# Reshaping a minibinder for an SCP2 domain-containing protein

Target, an SCP2 domain-containing protein from Bacillaceae: MQDKESVPRNKAYIDYRILRCTLMEQLAKSFIQELEQKQHVFQVLQNRRLTVHFHSEAEHLYLRIEDGRADVISPIECEMEIYGPKTTLTHLFQKKIKLRQLMKEQPIQIKGPFRSILLLETILYLGKN

Starting minibinder, 63 residues: NEEEIYKEELELFKKGNYILKKMGASDDQKMSFKYIFAYSVSITYPDLSDEILQKLYDEIFSV

Modelled complex:
Amino acid sequence: MQDKESVPRNKAYIDYRILRCTLMEQLAKSFIQELEQKQHVFQVLQNRRLTVHFHSEAEHLYLRIEDGRADVISPIECEMEIYGPKTTLTHLFQKKIKLRQLMKEQPIQIKGPFRSILLLETILYLGKN
Amino acid sequence: NEEEIYKEELELFKKGNYILKKMGASDDQKMSFKYIFAYSVSITYPDLSDEILQKLYDEIFSV
């Protein structure tokens, strides 16, 4: 086999592996896909912009929620940061736990304006169903 | 006047919440109303201080 840069479809192979390496990113993309299927969530997201940085151990996930869409994006300085254990953050995207409950009962830290936290809680709750 | 907005919005929430209870709304429907109401206030009054908005949020979710 050629070196990793010359493997057939080298660039796509590397990108594919990177995209499949983080469970948190995969779960976030799945949640985003479900969220976008819900009309009432689109109403809440119109003309709104939110950037969130999730940080767990060595994993980082950057979301942009803007104009009725949500995307996993490249690293930027975000208006919100959420720090917590990987299992806790993955449960959030799996709809197993509400952000409001995590804020009361779990060891997470949330940094950001209250209006941004409120918007994120609303999106996560409405996306649950 | 922020205190007036707070009082008026809380009263409106209580009226909406009462209607939902009389209609037999589920716990999920009532919780969704709380989030949507609080968020709607935040966008309706972009200049409302975060202190007042958080006070309203806390009162709404205590119901």
């Amino acid at each position: 086999m050629q070196d990793k840069e010359s493997v057939p479809r080298n660039k796509a192979y590397i990108d594919y592996r990177i995209l499949r390496c983080t469970l948190m990113e995969q779960l976030a993309k799945s949640f985003i896909q479900e969220l976008e299927q819900k009309q009432h969530v689109f109403q809440v997201l119109q003309n709104r912009r939110l950037t969130v940085h999730f940080h767990s151990e060595a994993e980082h996930l950057y979301l942009r929620i803007e104009d009725g869409r949500a995307d996993v994006i490249s690293p930027i300085e975000c208006e919100m940061e959420i720090y917590g254990p990987k299992t806790t953050l993955t449960h959030l995207f799996q709809k197993k736990i509400k952000l409001r409950q995590l804020m009361k009962e779990q060891p997470i830290q949330i940094k950001g304006p209250f209006r941004s936290i409120l918007l994120l809680e609303t999106i996560l709750y409405l996306g649950k169903n | 006047n922020e205190e007036e907005i707070y009082k008026e919005e809380l009263e409106l929430f209580k009226k909406g919440n009462y209607i939902l209870k009389k209609m037999g709304a589920s716990d999920d429907q009532k919780m969704s109303f709380k989030y949507i109401f609080a968020y709607s206030v935040s966008i309706t009054y972009p200049d409302l201080s975060d202190e007042i908005l958080q006070k309203l949020y806390d009162e709404i979710f205590s119901v």

The site centres on the target helix running through F114 to L126. It offers hydrophobic surface at F114, L118, L119 and Y125, set among the positive side chains of R48, R100 and R115 and the negative E121. The binder meets it with helices 2 and 3 and the loop between them.

All structures and effects on binding described here come from computational prediction, not from laboratory measurement. Each variant is made from the working design, the best so far, and compared with it.

## 1. L53K

Problem: What happens when L53K puts a charge in binder helix 3?

Solution: The variant is expected to be a far weaker binder and is dropped. Binder L53 rests against target F114 and R115, whereas the lysine version cannot be placed reliably on the target. Trading a hydrophobic contact for a positive charge beside an arginine is a likely cause.

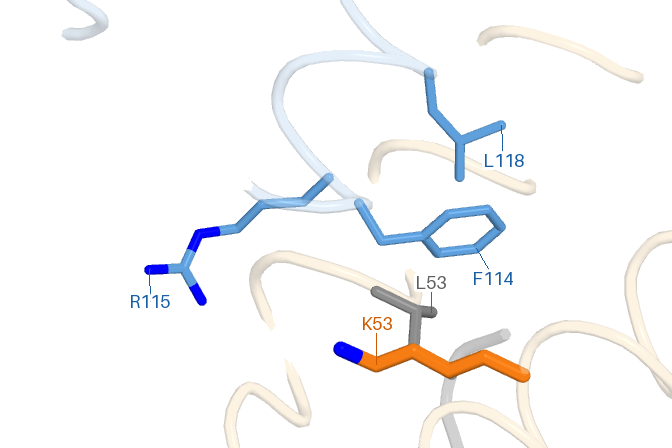
L53K beside target F114, R115 and L118, with the old side chain gray, the new one orange and target residues blue. Dashes in these pictures mark polar contacts in a single prediction; a bond that most other predictions lack is treated as absent in the text.

## 2. Y39M

Problem: How does Y39M, in binder helix 2, affect the design?

Solution: A far stronger binder is expected, and this becomes the working design. The tyrosine touches target V44, R48 and L119, hydrogen bonding to R48 and the V44 backbone. Methionine instead settles against target L118, L119 and T122, where a flexible, nonpolar chain may fit better than a rigid ring. Binder S42 also gains a hydrogen bond to target R115, and binder D50 reaches target F114.

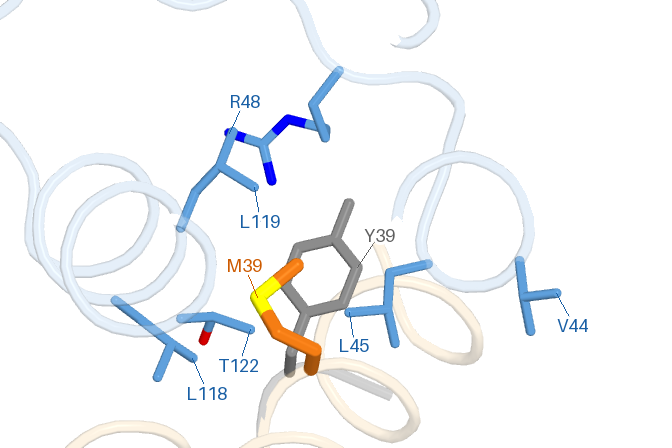
Y39M with target V44, L45, R48, L118, L119 and T122.

## 3. S42Y

Problem: What follows when S42Y adds a ring late in helix 2?

Solution: This variant is expected to be a much weaker binder and is set aside. Binder position 42 keeps its backbone hydrogen bond to target R115, but the serine's side-chain bond gives way to simple contact with that arginine. Tyrosine may be too bulky to make the same polar link.

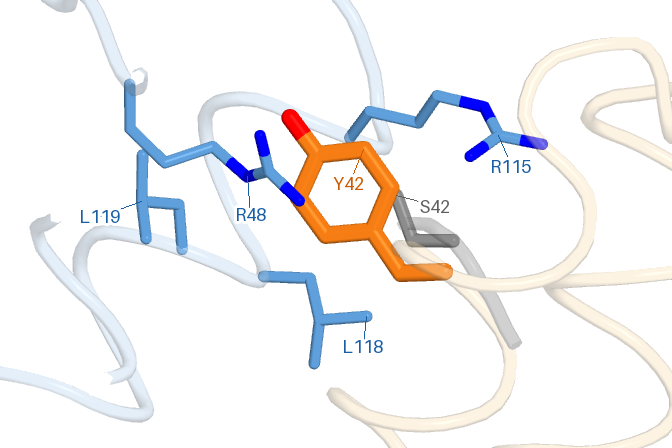
S42Y with target R48, R115, L118 and L119.

## 4. S49D

Problem: What does S49D do in the binder's loop?

Solution: Predicted binding is about the same, so serine stays. It only grazes target R115, and aspartate finds no lasting partner, which may explain why the added charge matters little.

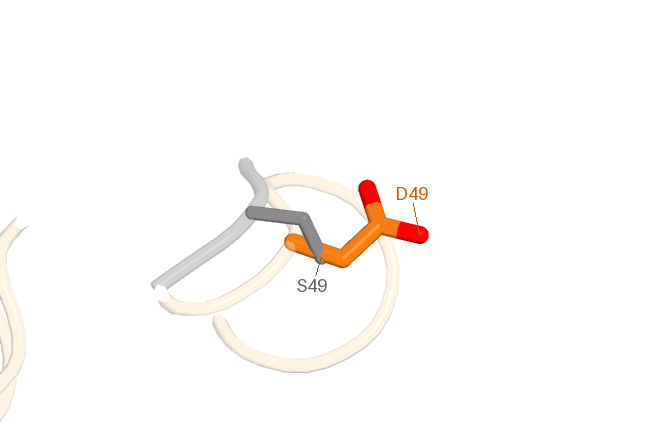
S49D, with no target residue close enough to draw.

## 5. S42Q

Problem: How does a longer polar side chain, S42Q, compare with serine?

Solution: The result is expected to be a far weaker binder and is not kept. Glutamine hydrogen bonds to target R48, giving up the serine's bonds to target R115. Binder Y45 also loses its backbone bond to that arginine, and binder A38 leaves target L118. Together with the tyrosine result, this suggests that position 42 suits a short side chain.

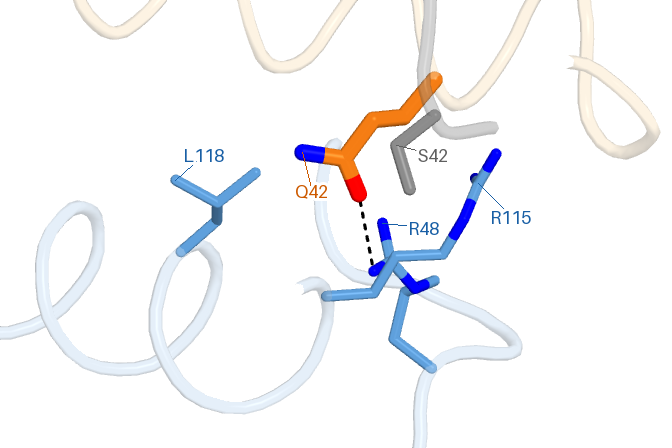
S42Q with target R48, R115 and L118.

## 6. Q54E

Problem: What comes of Q54E, an amide-to-acid substitution in helix 3?

Solution: It is expected to give a stronger binder and joins the working design. Glutamate preserves the contact with target F114 and adds a salt bridge to target R100, the probable source of the gain. Elsewhere, binder D28 pairs with target K96 and binder Y35 bonds to target E121, while target R100 loses its hydrogen bond with binder Y57 and its contact with binder F61.

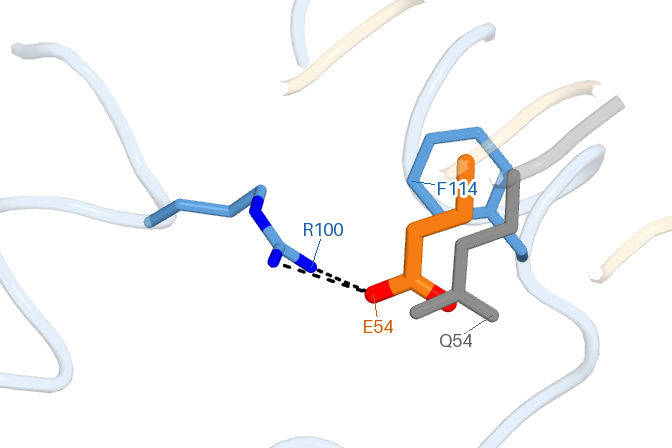
Q54E with target R100 and F114.

## 7. D28N/M31R/L48Y/D50N

Problem: How does the binder fare with D28N/M31R/L48Y/D50N?

Solution: It is expected to be a far weaker binder, and the set is discarded. D28N removes the salt bridge to target K96, and D50N the one to target R115. Binder R31 retains contact with target Y125 but also lies against the positive target K98, while binder Y48 keeps the backbone bond to target R115. The overall shift toward positive charge probably suits this basic surface poorly, though no single substitution can be blamed.

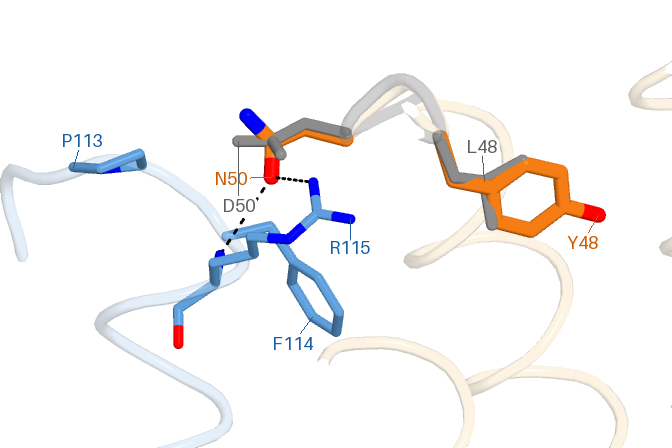
D50N and L48Y with target P113, F114 and R115.

## 8. S40K

Problem: What is the effect of S40K in helix 2?

Solution: An equally strong binder is expected, roughly speaking, and the working design stands. Neither serine nor lysine makes steady contact with the target, so this charge apparently sits outside the interface.

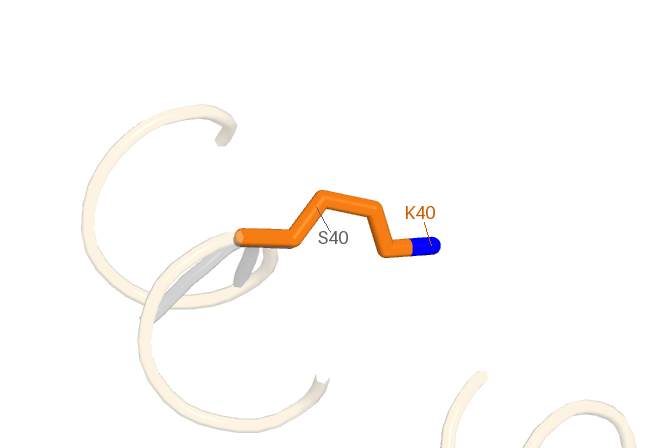
S40K, with no target residue near enough to show.

## 9. E9N/M31N/A38M/S42D

Problem: What do E9N/M31N/A38M/S42D do together?

Solution: The combination is expected to be a stronger binder and is carried forward whole. Where serine hydrogen bonds to target R115, binder D42 forms salt bridges with target R48 and R115. Binder N31 stays against target Y125 and adds hydrogen bonds to it and to target K98. Binder M38 touches target L118, as alanine does, and position 9 remains off the interface. A short acid between arginines is a plausible benefit, but its share is not isolated.

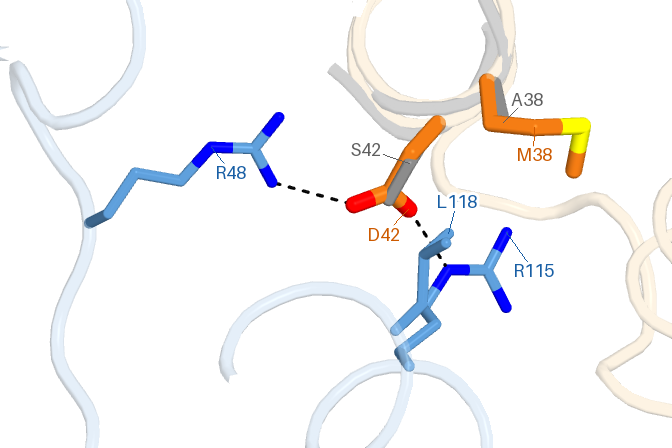
S42D and A38M with target R48, R115 and L118.

## 10. Y18S

Problem: What happens when Y18S removes a ring from helix 1?

Solution: Expected binding hardly moves, and tyrosine is retained. Neither side chain engages the target consistently, so there seems to be little at stake for the interface.

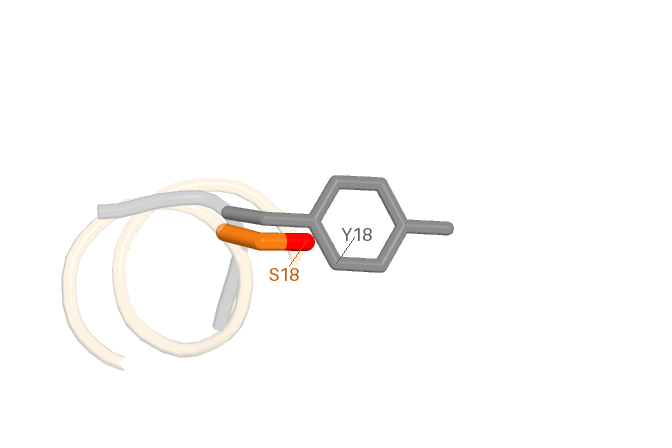
Y18S, with no target residue within drawing range.

## 11. L12R/M39Q/D42S/D50E

Problem: How does L12R/M39Q/D42S/D50E compare with the working design?

Solution: It is expected to be a binder of similar strength and is not adopted. Binder S42 and E50 lack the aspartates' salt bridges, though S42 hydrogen bonds to target R115 and E50 to the backbone of target F114 and R115. Binder Q39 keeps much of the methionine's packing and hydrogen bonds to target R48, T122 and the L118 backbone. Position 12 has no steady contact. The new hydrogen bonds may offset the lost charge pairs.

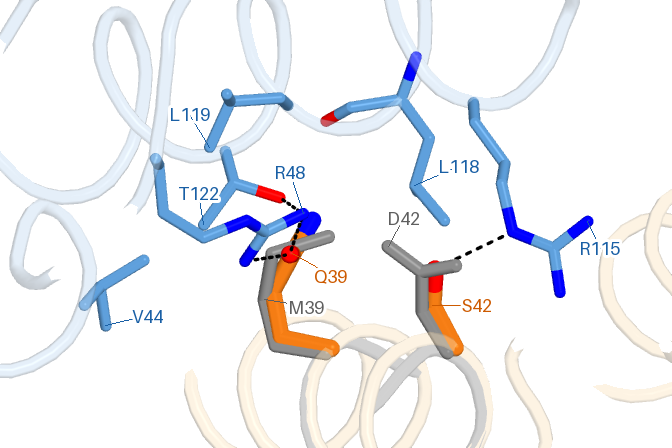
M39Q and D42S with target V44, R48, R115, L118, L119 and T122.

## 12. L48Y

Problem: What does the loop substitution L48Y do on its own?

Solution: Neither a stronger nor a weaker binder is expected, so leucine remains. Both residues reach target R115 through their backbone, which tyrosine can supply equally well. This suggests that the loss in variant 7 owes more to the other substitutions.

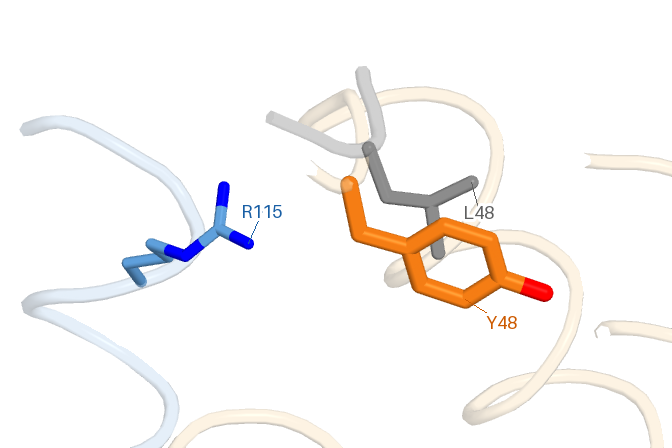
L48Y with target R115.

## 13. D28R/Y35G/P46A/L48K

Problem: What results from D28R/Y35G/P46A/L48K, spanning helix 2 and the loop?

Solution: A far weaker binder is expected, and none of these is kept. No dependable binding arrangement emerges, so only the old contacts offer clues. D28R reverses a charge paired with target K96, and L48K adds a positive charge near target R115. Y35G removes a ring lying across target E121, T122 and Y125, while P46A may loosen the loop. Any of these could contribute.

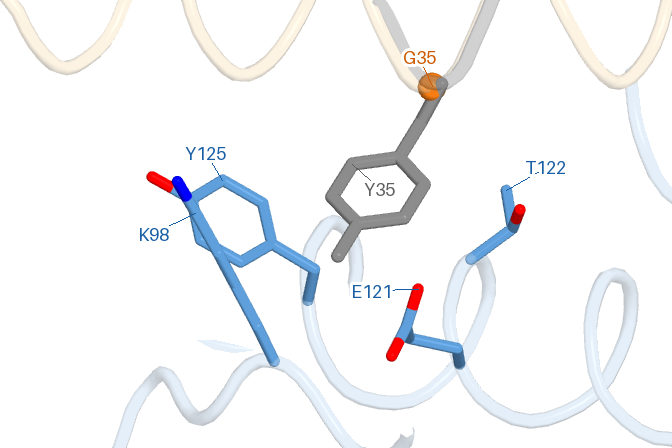
Y35G, laid onto the earlier design's pose, with target K98, E121, T122 and Y125.

## 14. M38K

Problem: How does M38K, in the middle of helix 2, fare?

Solution: The variant is expected to be a weaker binder, so methionine stays. Lysine still touches target L118 and adds a salt bridge to target E121, plus hydrogen bonds to target T122 and the L118 backbone. However, binder N31, Y35 and M39 lose hydrogen bonds to target K98, E121 and R48, respectively. Those losses, and the cost of partly burying a charge, may outweigh the new contacts.

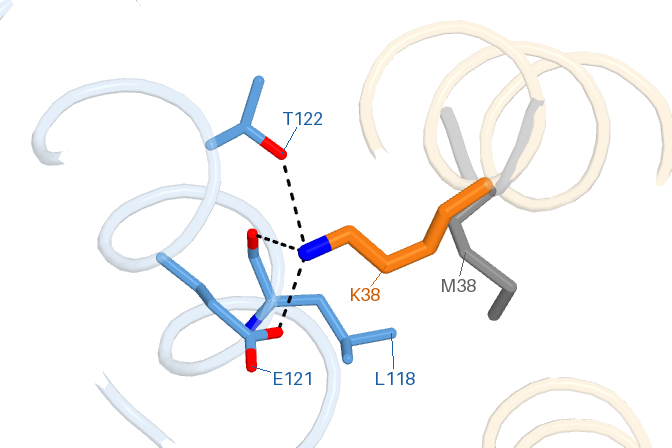
M38K with target L118, E121 and T122.

## 15. L48F

Problem: What changes with L48F in the binder's loop?

Solution: The expected strength is essentially unchanged, and leucine is kept. Phenylalanine, like leucine and tyrosine, preserves the backbone hydrogen bond to target R115, suggesting that the main chain does the work here.

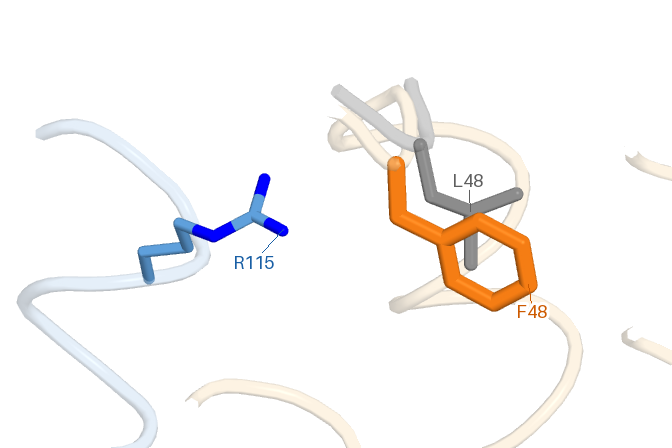
L48F with target R115.

## 16. I43L

Problem: What happens when I43L moves a side-chain branch in helix 2?

Solution: A comparable binder is expected, and the substitution is not taken up. Isoleucine leans on target R48, whereas leucine only brushes it, so that contact appears to contribute little.

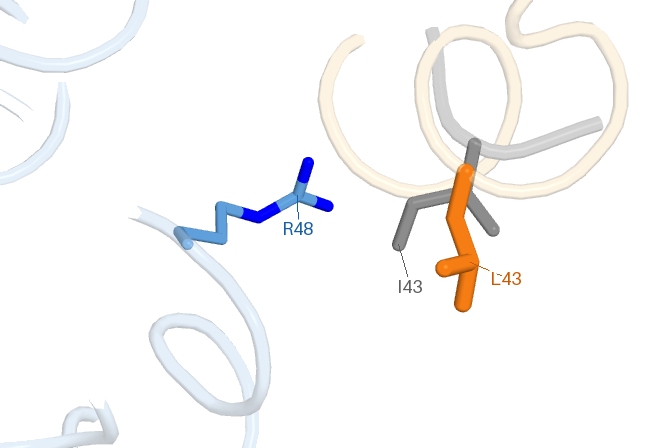
I43L with target R48.

## What the target wants from a binder

The best design is variant 9, which carries E9N/M31N/A38M/Y39M/S42D/Q54E relative to the start. It is expected to be a far stronger binder than the starting design, and its interface is predicted with confidence.

Final sequence: NEEEIYKENLELFKKGNYILKKMGASDDQKNSFKYIFMMSVDITYPDLSDEILEKLYDEIFSV

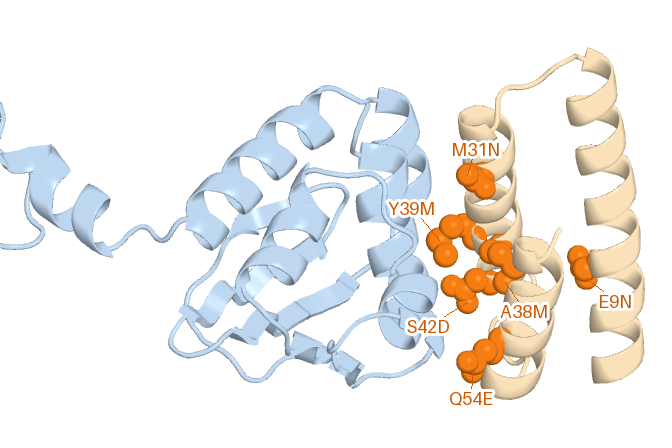
The final complex, with the target pale blue, the binder pale orange and side chains that differ from the start as orange spheres.

The predictions favor an uncharged, largely hydrophobic centre. Binder Y35, M38 and M39 cover the target surface around L118, L119, T122 and Y125, while binder L53 and Y57 meet target F114. Position 39 does better with flexible methionine than with tyrosine, and accepts glutamine in one combination.

Around this centre, they favor acids facing the target's positive residues: binder D28 with target K96, D42 with target R48 and R115, D50 with target R115, and E54 with target R100. Only E54 is tested alone, and hydrogen bonds may substitute for some of the other pairs. The binder loop also holds target R115 through the backbone of Y45 and L48, with leucine, tyrosine or phenylalanine all tolerated at 48.

The predictions argue against lysine at binder positions 38 and 53, long or bulky side chains at 42, and combinations that strip interface acids while adding positive charge near the target's own.